User: How does a small protein grip an exposed beta strand, where backbone groups need hydrogen-bond partners and the oily side chains around them need cover? My target is an S-adenosylmethionine-dependent methyltransferase domain-containing protein from Alphaproteobacteria.

Target sequence: MKEKKFDIVICDPPAFAPSKQALGSGLRAYEKLAKMSVELVEEGGVLVLCSCSHAASLSKFREACIKGVSHGGRRSSIIFTGFAGPDHPVHPMLSENGYLKSLFFSL

Starting binder, 88 residues: EISLEEFLEYLIENGDDDEDDDKYLMKLVKKALKFIGEDDATVKEPKIKNGKLTGVIAETKNGKRILVIPLEPEDIDNLEESIKKIIN

Expert: The binder pairs its third strand with the target stretch from D7 to D12, with its second helix against one face of the target's sheet and its third helix on the other side. All structures and outcomes here are computed predictions, not laboratory measurements.

User: Is the binder candidate L28N/K31R/I76E expected to keep, gain or lose binding?

Expert: It is likely to gain, and becomes the current lead. In helix 2, N28 still touches target V48 and F104 and adds a hydrogen bond to S102, plausibly suiting that hydroxyl better than leucine does. R31 and loop residue E76 keep their predecessors' partners. No single replacement can take the credit.

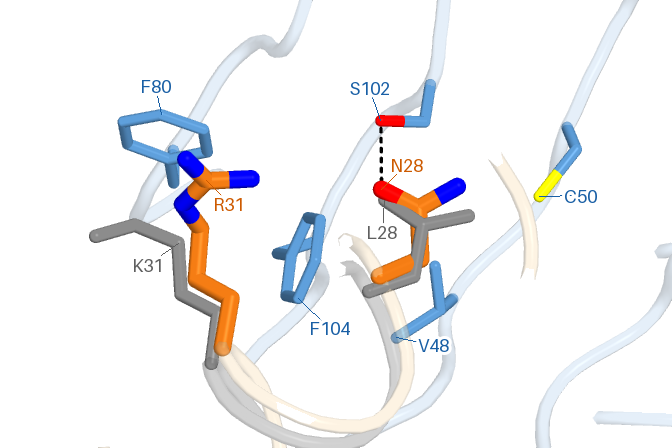
L28N and K31R beside target V48, S102, F80 and F104, with old side chains gray, new ones orange and target residues blue. Dashes in these pictures mark polar contacts in a single prediction; some don't hold up in repeat predictions, and the text doesn't count them.

User: Where does D21I/K27V/I66M stand against the current lead?

Expert: About level in predicted binding, so the lead stays. I21 touches target C52 as aspartate does, M66 still covers target I8, and position 27 has no steady partner either way.

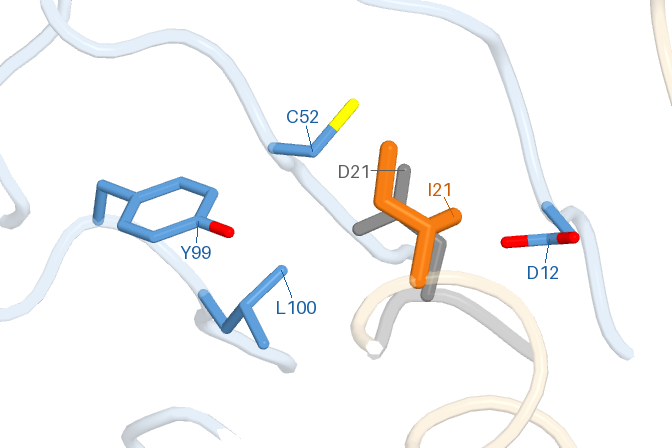
D21I near target D12, C52, Y99 and L100.

User: How does R65K/P70I affect the bound state?

Expert: It is predicted to be stabilised, and this becomes the current lead. In strand 3, K65 preserves arginine's hydrogen bonds but no longer sits close to the positive target K4, which may ease repulsion. Binder I87 gains a backbone hydrogen bond to K4. Position 70 only grazes target D12 before and after, though its contribution cannot be separated.

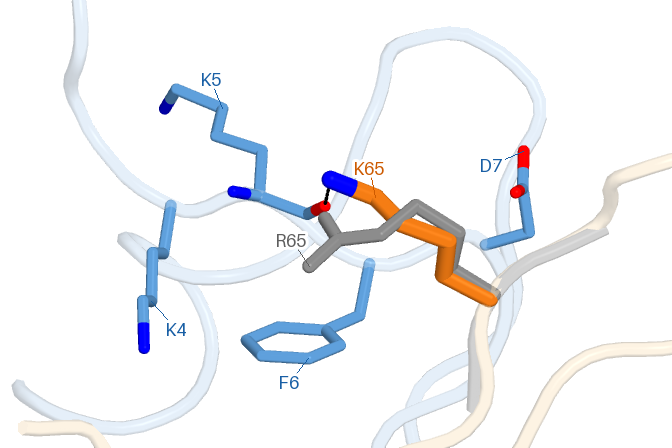
R65K beside target K4, K5, F6 and D7.

User: Does D21F/I69G hurt binding?

Expert: Yes, in the prediction. F21 gains contact with target D12, C52 and L100, but G69 loses the packing on target C11. The strand's hydrogen bonds survive, suggesting that pairing needs side-chain support.

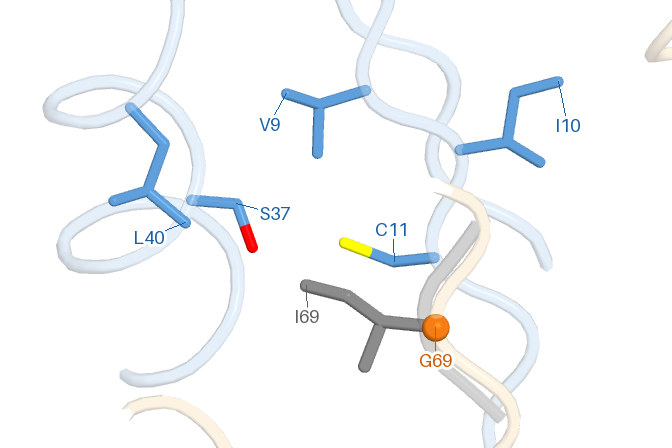
I69G among target V9, I10, C11, S37 and L40.

User: Should Y24F/I36Q/I87V keep, gain or lose binding?

Expert: It is likely to keep it, leaving the lead unchanged. F24 loses tyrosine's hydrogen bonds to target G82, F83 and S102, but its ring stays in place. Q36 adds bonds to the backbone of target D7 and G44, possibly compensating, and V87 still covers target L40.

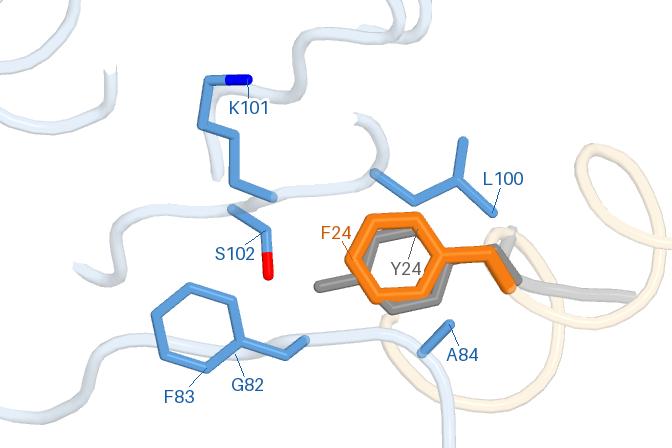
Y24F beside target G82, F83, A84, L100, K101 and S102.

User: Where does N28F/K64V/K65I stand?

Expert: Behind the lead in predicted binding. F28 reaches target C50 but gives up the bond to S102, while I65 loses the bond to the target K5 backbone. V64 still touches target D7. Binder Y24 loses its hold on target G82 and F83, perhaps displaced by the new ring.

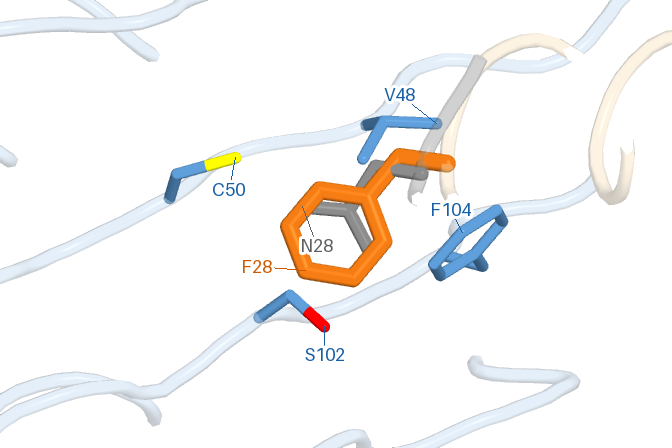
N28F among target V48, C50, S102 and F104.

User: What does F35L/I66V/E76R do to the bound state?

Expert: Its predicted stability is essentially unaltered, so the lead stays. L35 loses target F80 but still covers I79 and F104, V66 keeps target I8, and R76 adds a bond to the target F16 backbone. Position 76 apparently accepts either charge.

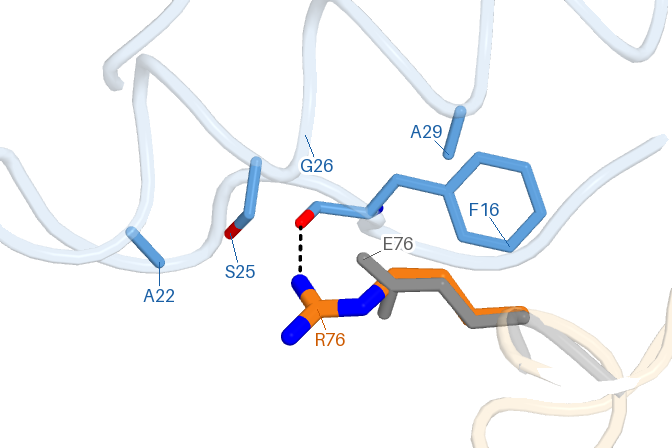
E76R near target F16, A22, S25, G26 and A29.

User: Does Y24F/L79T/I87N hurt binding?

Expert: Yes, it is predicted to. Y24F appeared in a level candidate, so suspicion falls on helix 3. The shorter T79 loses target A29, and N87 loses the backbone bond to target K4 while placing a polar amide against the oily L40.

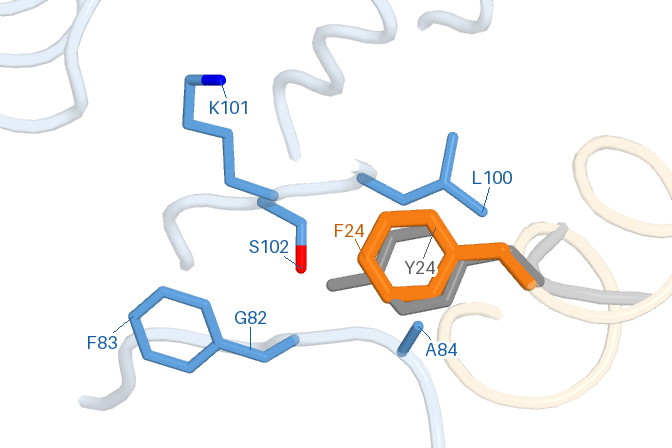
Y24F with target G82, F83, A84, L100, K101 and S102.

User: Is Y24H/L25Q/E45L expected to keep, gain or lose binding?

Expert: Likely to lose it. H24 leaves tyrosine's site for target H88 and Y99, and binder N28 loses target V48, S102 and F104. Q25's new bond to the target D12 backbone apparently cannot make up for that. Position 45 stays off the interface.

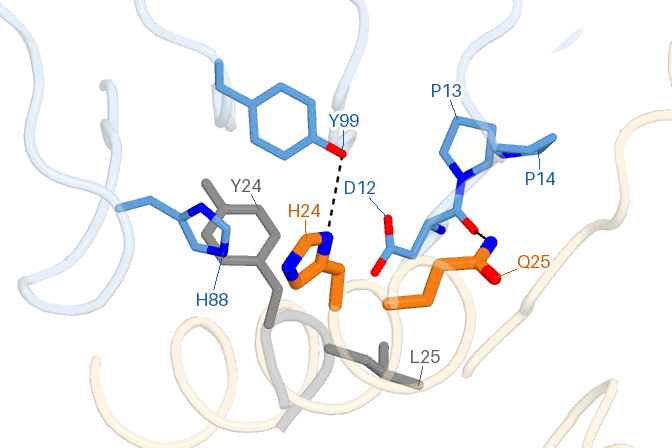
Y24H and L25Q near target D12, H88 and Y99, with the old binder laid onto the new pose.

User: How does E72M/L79E compare with the lead?

Expert: It is predicted to fall behind. E79 forms a salt bridge with target K32 but abandons leucine's packing on A29 and L33, and binder I83 and I87 lose target M36 and L40. An exposed ion pair probably repays little of that lost burial. Position 72 still only brushes target P14.

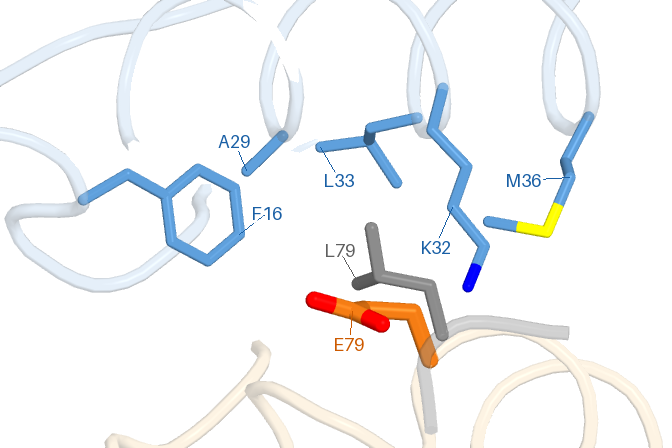
L79E beside target F16, A29, K32, L33 and M36.

User: How does D20K/F35W/E76Q affect the bound state?

Expert: It is destabilised in the prediction. W35 hardly reaches target I79, whereas phenylalanine covers I79, F80 and F104, so the larger ring may not fit. Binder Y24 also loses target G82 and F83. K20 has no steady partner, and Q76 keeps glutamate's contacts.

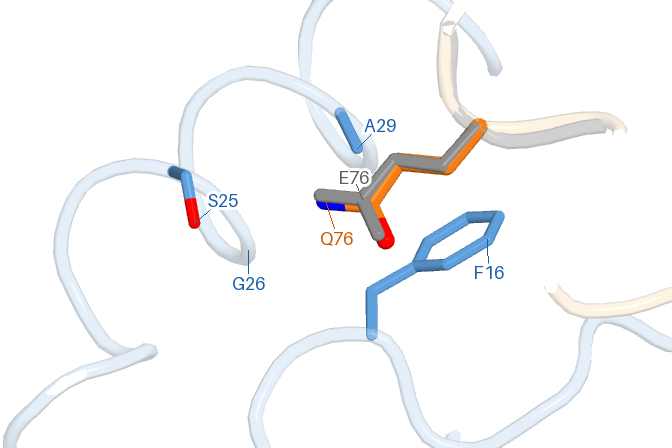
E76Q near target F16, S25, G26 and A29.

User: Does Y24V/E76K/E80D hurt binding?

Expert: Yes, predicted binding weakens. V24 retains only target L100 from tyrosine's broad footprint, and binder N28 again loses its partners. K76 bonds to target F16 and S25, and D80 pairs with target K32, but these seem not to offset the missing ring.

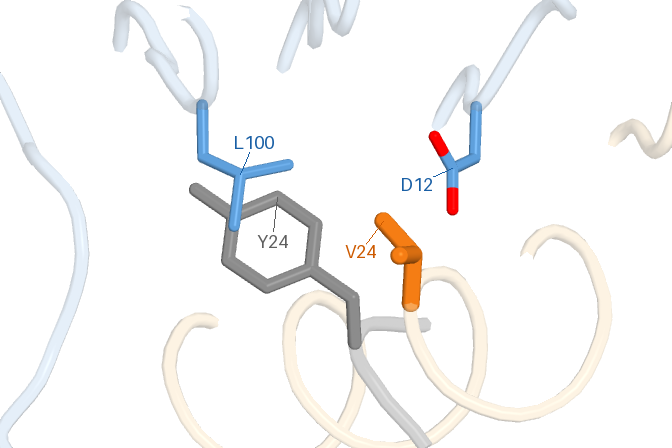
Y24V near target D12 and L100, with the old binder laid onto the new pose.

User: Should D20T/Y24R/A32E keep, gain or lose binding?

Expert: It is likely to lose a great deal, and the binder shifts. R24 touches only target L100. Position 32 leaves target I8 for F80 and F104, putting a charge against aromatic rings, which is probably costly. Binder N28 loses its contacts, and T20 has no steady partner.

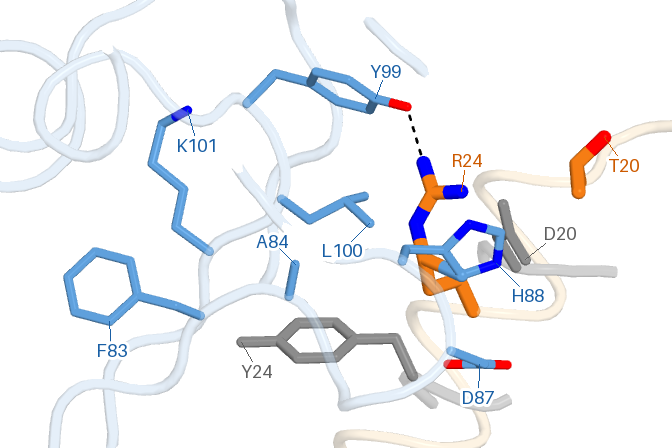
Y24R and D20T near target F83, A84, D87, H88, Y99, L100 and K101.

User: Where does M26L/I36L/I87V stand?

Expert: Behind the lead, by prediction. L36 adds target V46 and F104 to its I8 contact, yet binder Y24 loses target G82 and F83, hinting that helix 2 sits differently. L26 merely grazes target D12. V87 loses the backbone bond to target K4, although an earlier level candidate tolerates valine there.

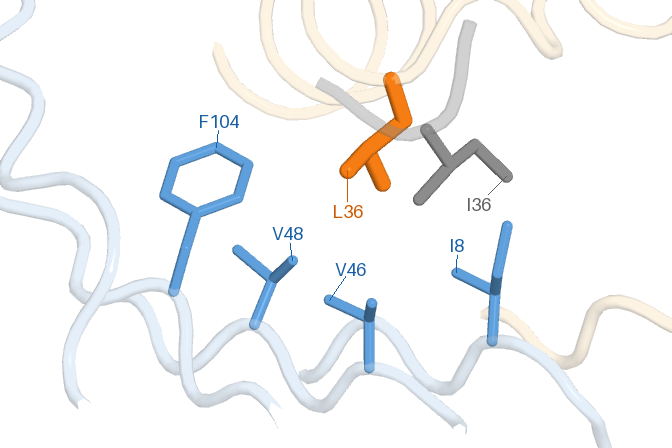
I36L among target I8, V46, V48 and F104, with the old binder laid onto the new pose.

User: What does F35H/L67F/E72Y do to the bound state?

Expert: It is predicted to destabilise it. The more polar H35 loses all steady contact with the target's I79, F80 and F104 patch. F67 keeps the strand pairing but trades target V9 for L40, and Y72 stays peripheral. Uncovering the patch is a plausible cause.

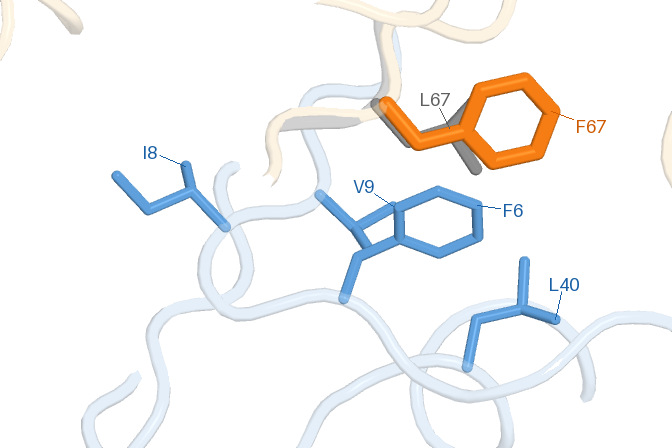
L67F among target F6, I8, V9 and L40.

User: Does V29I/K65L/V68L hurt binding?

Expert: Yes, it is expected to. I29 adds target C50 and L68 rests more fully on target I10, but binder Y24 loses target G82 and F83, perhaps through crowding under the helix. L65, like isoleucine earlier, cannot hydrogen bond to target K5.

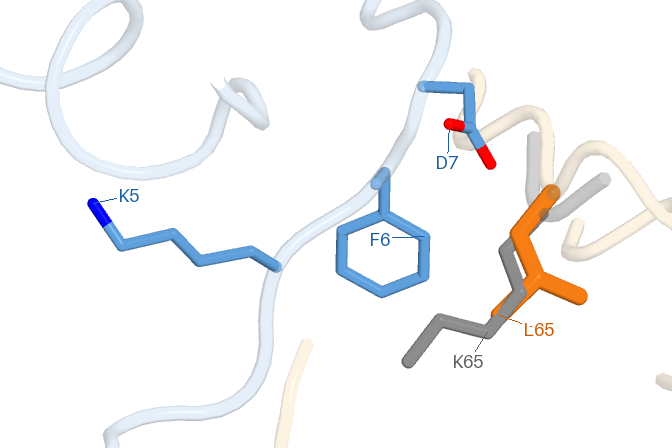
K65L beside target K5, F6 and D7.

User: Is V29T/I57M/I69V expected to keep, gain or lose binding?

Expert: Likely to lose heavily. T29, M57 and V69 keep their respective target partners, I10, F6 and C11, so their contacts do not explain the size of the drop. Threonine does bring a hydroxyl to an oily spot, and binder Y24 again loses target G82 and F83.

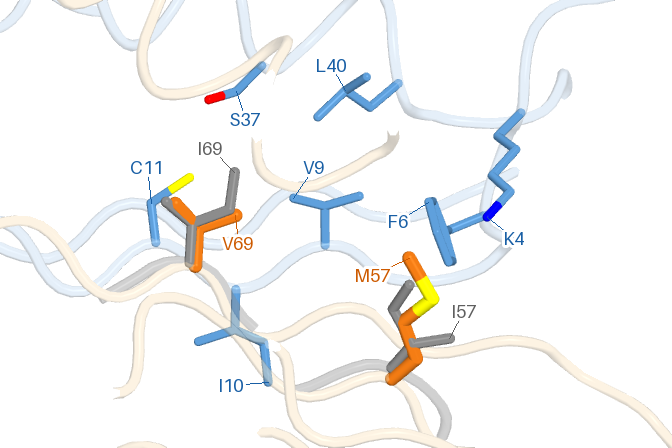
I69V and I57M near target F6, V9, I10, C11 and L40.

User: Where does I66L/I69Y stand?

Expert: Behind in predicted binding, despite new contacts. L66 adds target I10, while Y69 reaches target V9 and L33 and bonds to S37. However, binder F35 loses target F80 and F104, so extra bulk along the strand may disturb helix 2.

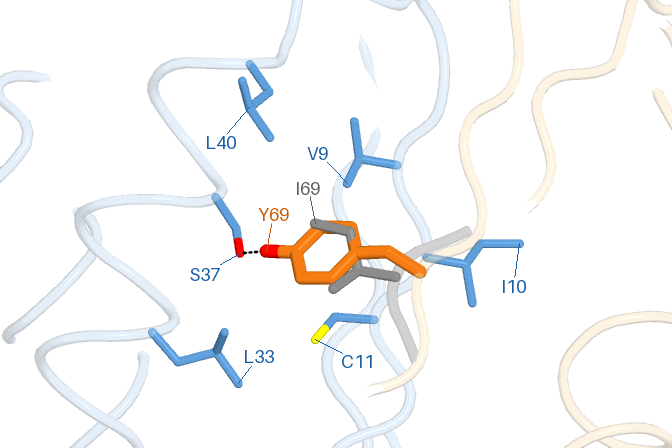
I69Y among target V9, I10, C11, L33, S37 and L40.

User: How does L71F/E72D/E76H affect the bound state?

Expert: It is predicted to be destabilised. F71 spreads onto target P14 but loses the backbone pairing with D12, possibly fraying the strand's end. H76 exchanges target F16 and A29 for P14, and D72 has no steady contact.

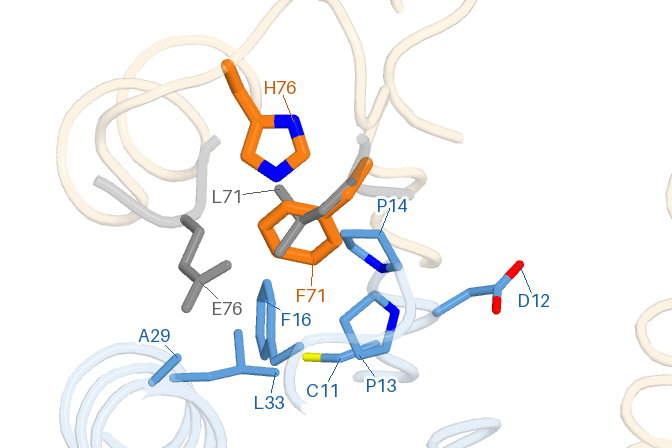
L71F and E76H near target D12, P13, P14, F16, A29 and L33.

User: Which design is best overall?

Expert: The current lead, carrying L28N/K31R/R65K/P70I/I76E. It is predicted to bind better than the start, with a confidently modelled interface.

Final sequence: EISLEEFLEYLIENGDDDEDDDKYLMKNVKRALKFIGEDDATVKEPKIKNGKLTGVIAETKNGKKILVIILEPEDEDNLEESIKKIIN

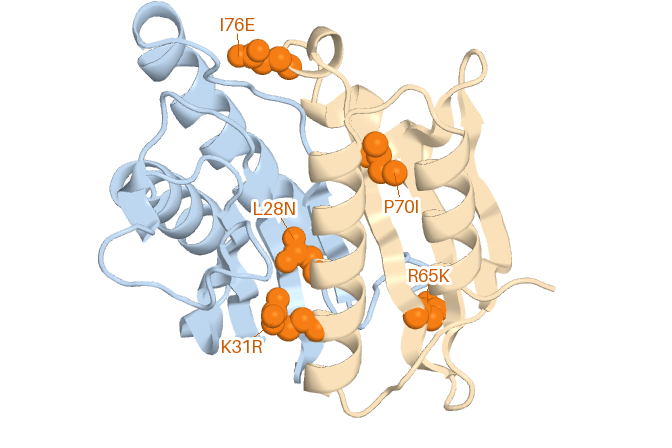
The final complex, with the target pale blue, the binder pale orange and side chains that differ from the start as orange spheres.

User: What does this target want from a binder?

Expert: The predictions favor unbroken pairing of binder positions 65 to 71 with target D7 to D12. That strand does best with lysine at 65, reaching the target K5 backbone, and medium aliphatic side chains at 67, 69 and 71.

On helix 2, they favor tyrosine or phenylalanine at 24 against target F83 and L100, asparagine at 28 beside target S102, small nonpolar residues at 29 and 32, and phenylalanine or leucine at 35 over target I79 and F104. On helix 3, they favor hydrophobic residues at 79, 83 and 87, covering target L33, M36 and L40. Positions 66 and 76 tolerate some variety.

The changes to avoid, all inferred from combined replacements, are charges in the oily patches, bulky rings along the paired strand, and new contacts that come at the expense of binder Y24, N28 or F35.